# Editing a nanobody against aminodeoxychorismate lyase

The target, aminodeoxychorismate lyase: MWWIDGKAEQYLPVSDRSIQFGDGCFTTSRVVNGRIVWLDRHIRRLQQAAEKLLLPDPGWQQLSDEMQQAAEGRVDGVVKAIISRGNGGRGYSPAGCDKPVRIVMQAAYPQHYVQWRQDGIRLALSPVSLAQSAWLAGIKHLNRLEQVFIRMHLEQSGADEALVLDTSGALVECCAANLFWRKGKRVFTPDVSLAGVDGVARRHIMALLSASAYELHVVTEPLETLADADEVLVCNALMPVIPVNQAHIWCYRSRELYDCLSPNCES

The starting nanobody, numbered sequentially along the chain: EVKLVESGGGLVQPGGSLRLSCAASGSISSFKIIGWYRQTPGKQRDLVADILPGDRKAYGDSVKGRFTISRDNTKNTVYLQMNSLKPEDTAVYYCYGLEIFSPIYWGQGTQVTVSS

Modelled complex:
Amino acid sequence: MWWIDGKAEQYLPVSDRSIQFGDGCFTTSRVVNGRIVWLDRHIRRLQQAAEKLLLPDPGWQQLSDEMQQAAEGRVDGVVKAIISRGNGGRGYSPAGCDKPVRIVMQAAYPQHYVQWRQDGIRLALSPVSLAQSAWLAGIKHLNRLEQVFIRMHLEQSGADEALVLDTSGALVECCAANLFWRKGKRVFTPDVSLAGVDGVARRHIMALLSASAYELHVVTEPLETLADADEVLVCNALMPVIPVNQAHIWCYRSRELYDCLSPNCES
Amino acid sequence: EVKLVESGGGLVQPGGSLRLSCAASGSISSFKIIGWYRQTPGKQRDLVADILPGDRKAYGDSVKGRFTISRDNTKNTVYLQMNSLKPEDTAVYYCYGLEIFSPIYWGQGTQVTVSS
């Protein structure tokens, strides 16, 4: 079910800049017992994205209320929010586009994440590399063709998710998730300042680690750093954290970090 | 369409060596990832070794230090040098390659048997 600017609506003008240029950003949130998990953090991430994209204020309190209304009465689910710059401008120029559009959608929770948390998953290596963009890196913007191709290859591989590199060969993330690995008491996550998405779950896990006995390191590393890792985890706002049994050619058995983090990621 | 054809398999004694070759019918320079899987009866295929972007090489734990992967782009051929072979290395070895816009390419496989 869809809402546009708080009204039940499923049609968007073809002239909307989200259609024409991917001119906007989005977030996907988890619903548990009628409430959005980490709602304030989802709103803050959208605010940060809008500031970098120079999007006008779309009505943040209205968006927050609309997202929460979409969650009401649902035991389990997903609420997605999209901010479009809206209609107007001339070609690439957004001049005069001062009325951004709020889009909210509800969907079913991906039930396979329940099994993945229990059993662990296997990660392929994607042949698709992310372009570097210091301007856009970290933002969950609407230009997602790279992820579409990552997903298409992933589906051919038989794996559950895929490791993704940038064009410099640095390990960045997964298709729809962020990545952590552990070597003893040191825990690592890729720097997303040049490519990738700064996920809500990633930020939450980093905060948990900062208050723990583990040492958190934000790094730029090649894929091979995973060869001697003790444990690998993936995360997104829906999973929220899932243990990895195999990443590319390397296998993992430890659940030490997963067991530490998992109870604190359920809201 | 690129075809991959493996050769160089056979019977070898424990401690021995074999060199597998994978000849491509077209250019292998377009592959983002190219390498070798192996499969023992009743098991899933295991990734043995591959060549990653930037000509970087990765090896499975059970073969590291014994196997060496290489390629010759002028001959469109990938090689797997297998030294210090063990009975547990007995398997069908498959060449594979990944491009961005194509399905995964698989060779037909070549049998390697390590026994006395």
């Amino acid at each position: 079910m869809w809402w546009i600017d708080g009204k039940a609506e499923q049609y968007l003008p073809v002239s909307d800049r989200s259609i024409q240029f991917g001119d906007g950003c989005f977030t996907t949130s988890r619903v548990v017992n009628g409430r959005i998990v980490w709602l304030d953090r989802h709103i803050r991430r959208l605010q940060q994205a809008a500031e970098k994209l120079l999007l006008p204020d779309p009505g943040w309190q209205q968006l927050s209320d609309e997202m929460q209304q979409a969650a009401e009465g649902r035991v389990d689910g997903v609420v997605k929010a999209i901010i479009s710059r809206g209609n107007g401008g001339r070609g690439y120029s957004p001049a005069g586009c001062d009325k951004p559009v709020r889009i909210v959608m509800q969907a079913a929770y991906p039930q396979h994440y329940v099994q993945w948390r229990q059993d662990g998953i296997r990660l392929a290596l994607s042949p698709v590399s992310l372009a570097q963009s210091a301007w856009l890196a970290g933002i969950k913007h609407l230009n997602r063709l790279e992820q579409v191709f990552i997903r298409m290859h992933l589906e051919q591989s038989g794996a559950d998710e895929a490791l993704v590199l940038d064009t410099s060969g640095a390990l960045v993330e997964c298709c729809a998730a962020n990545l952590f690995w552990r070597k003893g008491k040191r825990v690592f996550t890729p720097d997303v300042s040049l490519a990738g998405v700064d996920g809500v779950a990633r930020r939450h896990i980093m905060a948990l680690l900062s208050a723990s006995a583990y040492e958190l390191h934000v790094v730029t590393e090649p894929l091979e750093t995973l060869a001697d890792a003790d444990e690998v985890l993936v995360c997104n706002a829906l999973m929220p954290v899932i243990p990895v049994n195999q990443a590319h050619i390397w296998c993992y058995r430890s659940r030490e970090l997963y067991d530490c983090l998992s109870p604190n990621c359920e809201s | 369409e690129v075809k991959l054809v493996e050769s160089g398999g056979g019977l070898v004694q424990p401690g021995g060596s074999l060199r597998l070759s994978c000849a491509a019918s077209g250019s292998i320079s377009s592959f983002k990832i190219i390498g070798w899987y192996r499969q023992t009866p009743g098991k899933q295929r295991d990734l043995v070794a591959d060549i990653l972007p930037g000509d970087r090489k990765a090896y499975g734990d059970s073969v590291k230090g014994r196997f060496t992967i290489s390629r010759d782009n002028t001959k469109n051929t990938v090689y797997l040098q297998m030294n210090s072979l063990k009975p547990e290395d007995t398997a069908v070895y498959y060449c594979y390659g990944l491009e961005i816009f194509s399905p995964i390419y698989w060779g037909q496989g070549t049998q390697v048997t390590v026994s006395s």

All structures and binding changes described here are computational predictions, not experimental observations.

## Round 1: arginine 56 to leucine, tyrosine 59 to asparagine

Changing arginine 56 to leucine and tyrosine 59 to asparagine, both in the binder's CDR2 loop, was predicted to diminish binding sharply. Arg56 had packed against the target's Glu224 and formed a salt bridge with it, which leucine cannot do. Tyr59 had only grazed the target's Ile249 and Trp250. The variant had no reliable binding pose, and the two effects could not be separated.

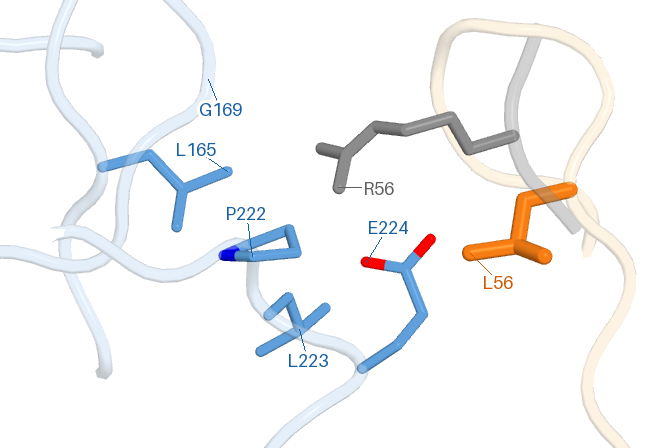
Arginine 56 to leucine near the target's Leu223 and Glu224, with the old side chain gray, the new one orange and target residues blue. These views use one predicted model apiece and draw its polar contacts as dashes; some don't hold up in repeat predictions, and the text doesn't count them.

## Round 2: arginine 56 to threonine

With arginine 56 to threonine alone, predicted affinity fell far below that of the starting design, still the running best. No convincing pose emerged. Threonine is polar but short and uncharged, which suggests that pairing with the target's Glu224 depended on arginine's reach and positive charge.

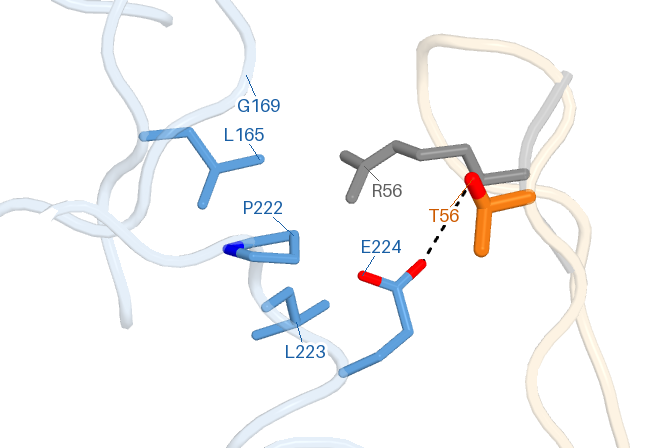
Arginine 56 to threonine near the target's Leu223 and Glu224.

## Round 3: alanine 58 to phenylalanine

The CDR2 edit alanine 58 to phenylalanine was predicted to boost binding and became the running best. Alanine had touched only the target's Trp250, whereas the ring also packed against Glu224, His248 and Ile249, probably filling unused space. Elsewhere, the binder's Ile33, Asp50 and Leu52 gained packing against the target's Pro127, His248 and Leu125, respectively.

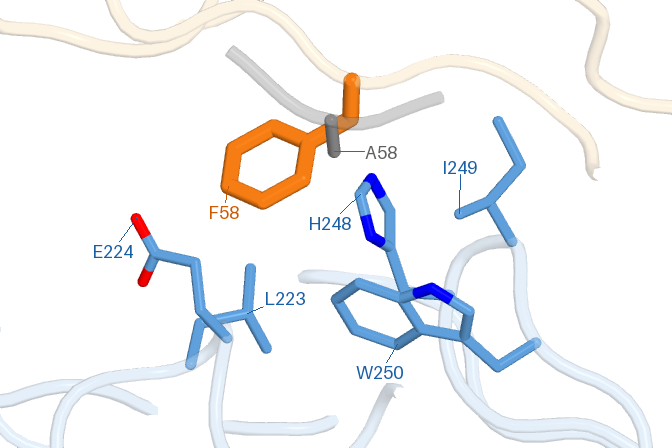
Alanine 58 to phenylalanine beside the target's Glu224, His248, Ile249 and Trp250.

## Round 4: arginine 56 to tyrosine, proline 103 to threonine

Predicted affinity decreased steeply when arginine 56 to tyrosine was paired with proline 103 to threonine in CDR3. Tyrosine is large but cannot replace the salt bridge to the target's Glu224, while Pro103 had merely brushed the target's Gln156. The variant could not be placed with confidence. Losing the charge was a plausible cause, though the proline edit may have contributed.

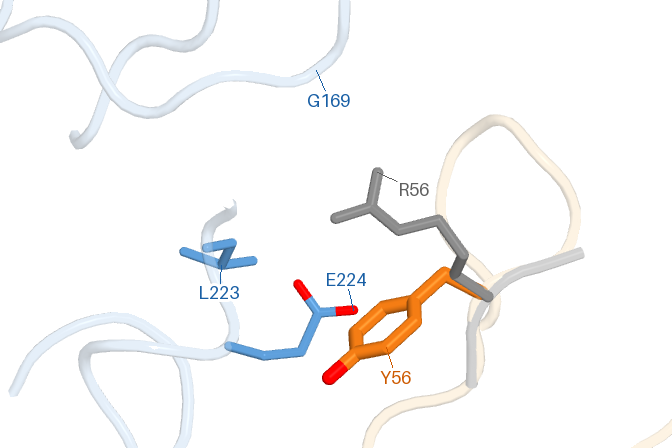
Arginine 56 to tyrosine, laid onto the earlier design's pose, near the target's Leu223 and Glu224.

## Round 5: aspartate 50 to glutamate

Aspartate 50 to glutamate, in CDR2, was predicted to diminish binding greatly. Asp50 had both hydrogen-bonded to and packed against the target's His248, and the variant had no dependable pose. Glutamate keeps the charge but is one carbon longer, so this contact seemed to require precise spacing.

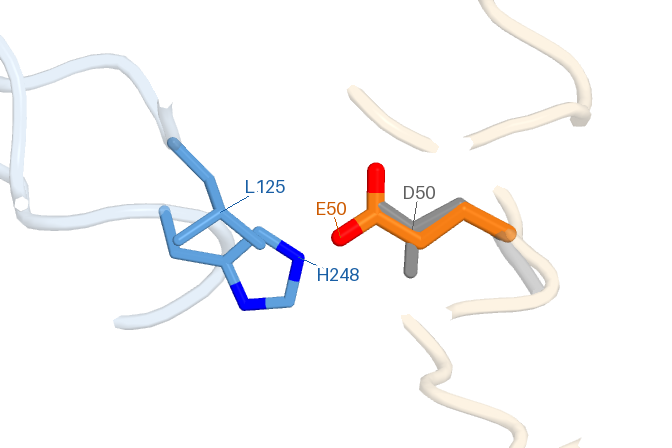
Aspartate 50 to glutamate, overlaid on the earlier pose, with the target's Leu125 and His248.

## Round 6: phenylalanine 58 to histidine, proline 103 to serine

Together, phenylalanine 58 to histidine and proline 103 to serine decreased predicted affinity. His58 kept the ring's packing partners and added a hydrogen bond to the target's Glu224, and Ser103 formed one with the target's Gln156. However, the binder's Ile33 lost its packing on the target's Pro127. New hydrogen bonds need not pay off, since polar groups must give up water to make them.

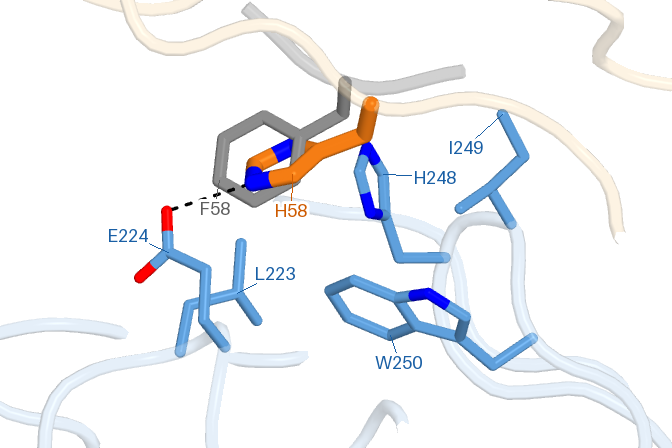
Phenylalanine 58 to histidine beside the target's Glu224, His248, Ile249 and Trp250.

## Round 7: phenylalanine 101 to serine, serine 102 to leucine

Two CDR3 edits, phenylalanine 101 to serine and serine 102 to leucine, were jointly predicted to diminish binding. Phe101 had rested on Phe149 in a target helix, but serine only skimmed that helix's His153. Leu102 packed against the target's Met152 and His153, replacing a backbone hydrogen bond to His153. Which edit drove the decline was unclear.

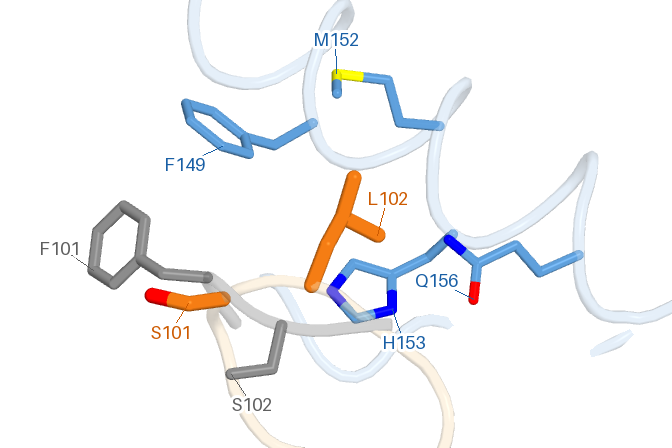
Phenylalanine 101 to serine and serine 102 to leucine by the target's Phe149, Met152 and His153.

## Round 8: phenylalanine 58 to serine

A large drop in predicted affinity followed phenylalanine 58 to serine. Of the ring's target partners, serine retained only Ile249. The binder's Asp50 also stopped packing against the target's His248, although Arg56 regained packing on the target's Glu224. This supported the idea that position 58 benefited from nonpolar bulk.

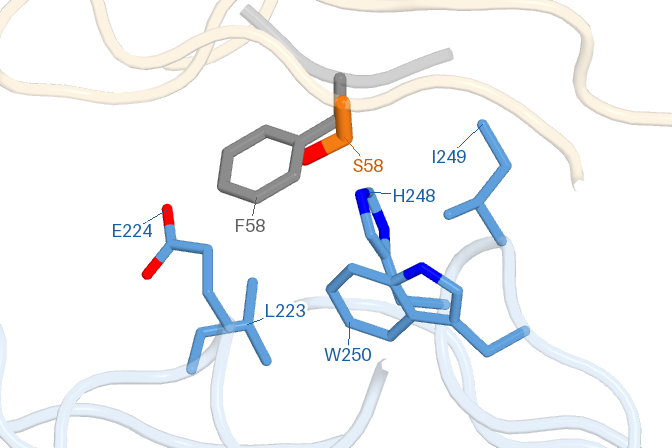
Phenylalanine 58 to serine beside the target's Glu224, His248, Ile249 and Trp250.

## Round 9: leucine 98 to aspartate

Leucine 98 to aspartate, in CDR3, was predicted to diminish binding severely. Leu98 had packed against Pro127 in a target loop, and no trustworthy pose remained after the edit. Proline's nonpolar ring offers a carboxylate no partner, so burying a charge there was probably costly.

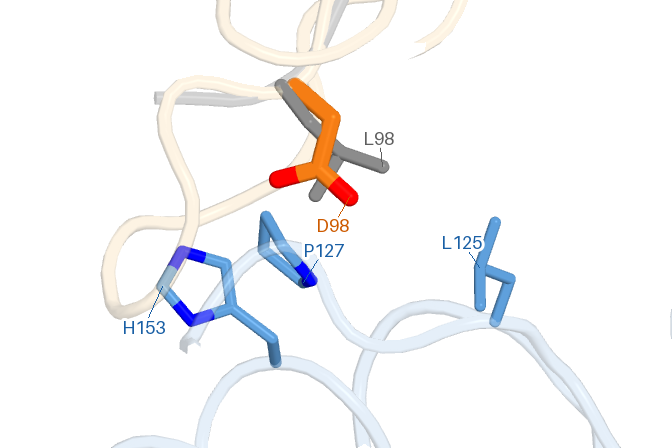
Leucine 98 to aspartate, overlaid on the earlier pose, near the target's Leu125, Pro127 and His153.

## Round 10: leucine 52 to glycine

Predicted affinity decreased markedly with leucine 52 to glycine in CDR2. Leu52 had lain against Leu125 on a target strand, and the variant's placement was uncertain. Glycine removes that hydrophobic contact and loosens the backbone, and either could have mattered.

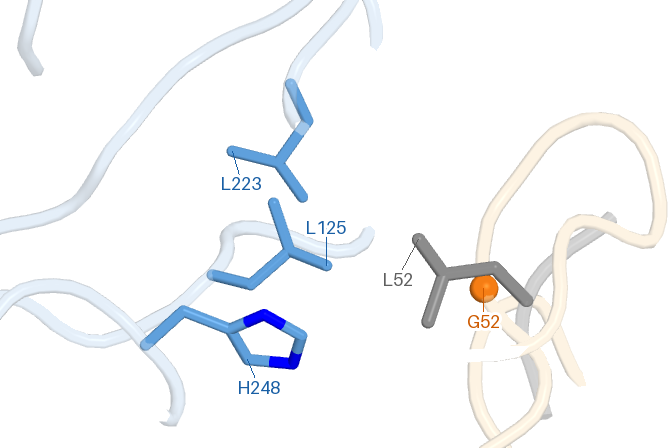
Leucine 52 to glycine near the target's Leu125, Leu223 and His248.

## Round 11: arginine 56 to methionine, isoleucine 100 to aspartate

Combining arginine 56 to methionine with isoleucine 100 to aspartate in CDR3 was predicted to diminish binding heavily. No credible pose was found. Methionine is long but lacks the charge to pair with the target's Glu224. Ile100 had bonded to the target's His153 through its backbone, which aspartate could also do in principle, so that edit's share remained unknown.

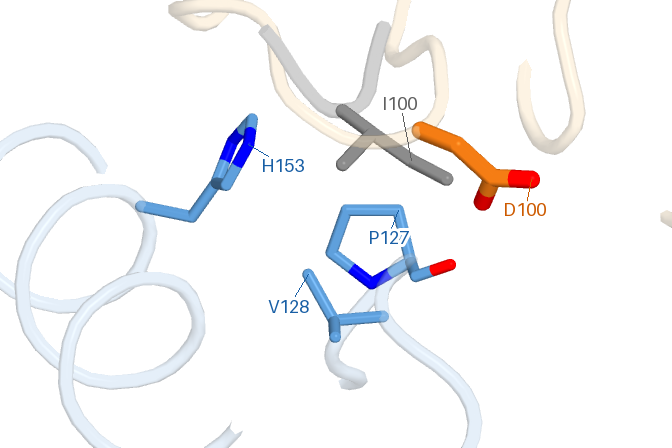
Isoleucine 100 to aspartate near the target's Pro127, Val128 and His153.

## Round 12: glutamate 99 to lysine, isoleucine 104 to asparagine

Predicted affinity increased with glutamate 99 to lysine and isoleucine 104 to asparagine, and both CDR3 edits joined Phe58 in the running best. Lys99 kept the backbone hydrogen bond to the target's His153. Asn104 retained the backbone bond and packing with the target's Gln156, gave up packing on Ser157, and added hydrogen bonds to His153 and its backbone. An amide plausibly suited this polar stretch of helix, but neither edit was tested alone.

Meanwhile, the binder's Ile100 and Ser102 lost their backbone bonds to His153, and its framework Arg45 gained one to the target's Arg122.

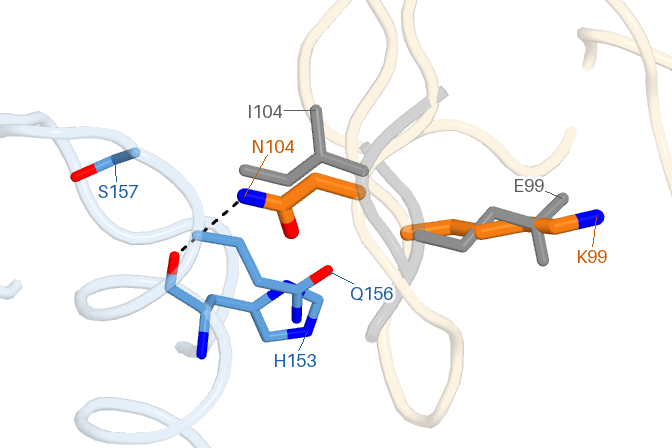
Glutamate 99 to lysine and isoleucine 104 to asparagine by the target's His153, Gln156 and Ser157.

## Round 13: phenylalanine 58 to tyrosine, proline 103 to threonine

Phenylalanine 58 to tyrosine, together with proline 103 to threonine, was predicted to diminish binding substantially. Tyr58 preserved the ring's packing and added a hydrogen bond to the target's Glu224, while Thr103, like proline, hardly met the target's Gln156. These contacts did not explain the loss. As in round 6, a more polar ring came with removal of the proline, leaving their effects entangled.

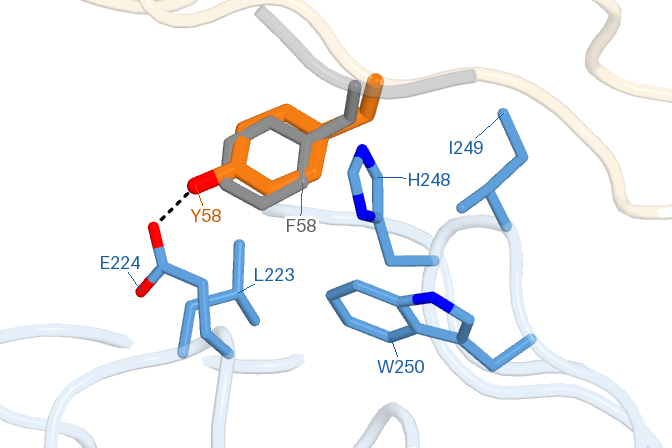
Phenylalanine 58 to tyrosine beside the target's Glu224, His248, Ile249 and Trp250.

## Round 14: leucine 52 to tryptophan, proline 103 to threonine

Leucine 52 to tryptophan plus proline 103 to threonine brought a large decrease in predicted affinity. The variant lacked a reliable pose. Tryptophan may have been too bulky where leucine met the target's Leu125. Alternatively, Pro103 may have helped shape CDR3 despite scarcely touching the target.

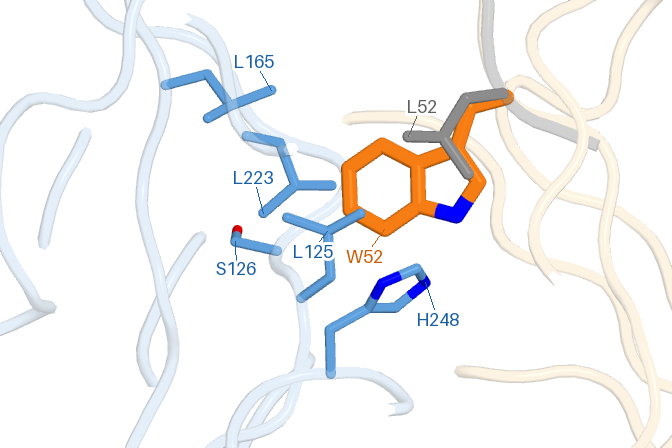
Leucine 52 to tryptophan, overlaid on the earlier pose, near the target's Leu125, Ser126 and His248.

## Round 15: phenylalanine 101 to isoleucine

Phenylalanine 101 to isoleucine left predicted affinity essentially unchanged and was not carried forward. Packing on the target's Phe149 disappeared, and isoleucine found no consistent contact, but the binder's Ile100 and Ser102 recovered their backbone bonds to the target's His153. Either these changes offset each other or the aromatic contact contributed little.

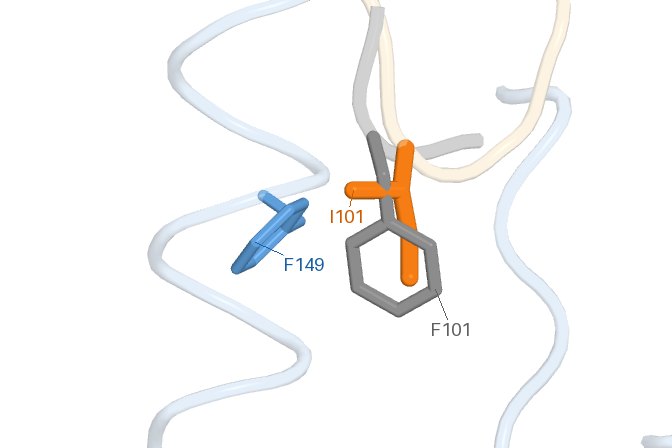
Phenylalanine 101 to isoleucine beside the target's Phe149.

## Round 16: serine 102 to proline

Serine 102 to proline was predicted to boost binding and was kept. Serine had made only glancing contact with the target's His153, whereas proline packed against both Met152 and His153, and the binder's Ile100 regained its backbone bond to His153. Leucine had reached the same partners in round 7, in a pair that fared worse, so proline's stiffening of the loop may also have mattered.

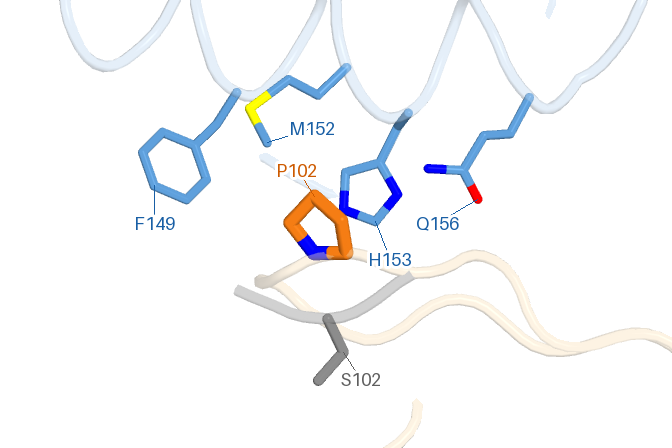
Serine 102 to proline by the target's Phe149, Met152, His153 and Gln156.

## The overall best design

The best design carried alanine 58 to phenylalanine, glutamate 99 to lysine, serine 102 to proline and isoleucine 104 to asparagine. Its interface was modelled with confidence, and its predicted affinity was far above that of the start.

Its sequence: EVKLVESGGGLVQPGGSLRLSCAASGSISSFKIIGWYRQTPGKQRDLVADILPGDRKFYGDSVKGRFTISRDNTKNTVYLQMNSLKPEDTAVYYCYGLKIFPPNYWGQGTQVTVSS

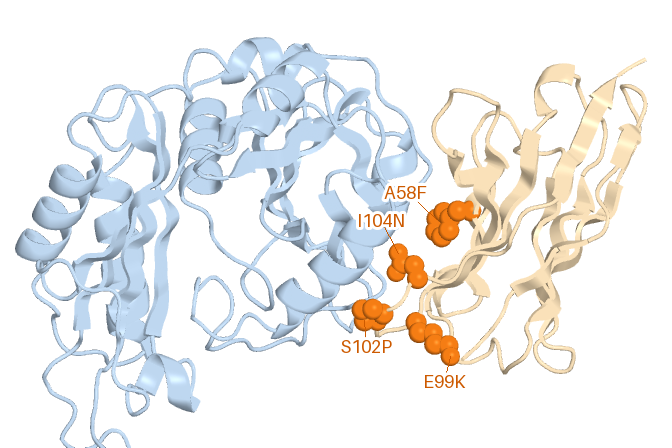
The whole final complex, with the target pale blue, the binder pale orange and side chains that differ from the start as orange spheres.

## What this target wants from a binder

In CDR2, the predictions favored a long, positive side chain at 56 for the target's Glu224, a short acid at 50 for His248, and a nonpolar ring at 58 against Glu224, His248, Ile249 and Trp250. They also favored medium-sized hydrophobic side chains at 52 and 98, covering the target's Leu125 and Pro127.

Along the target's helix, they favored proline at binder position 102 and, as a pair, lysine at 99 and asparagine at 104, with CDR3 hydrogen bonds centered on the target's His153 and Gln156. Position 101 tolerated isoleucine. The framework's Gln44, Arg45 and Asp46 engaged the target's Arg122 in the final model, but were never varied.

The predictions argued against removing the charge at 56, lengthening the acid at 50, shrinking 52 or 58, or putting an acid at 98. Every variant that replaced Pro103 also fared worse, though always alongside another edit. Added hydrogen bonds alone were no assurance of higher predicted affinity.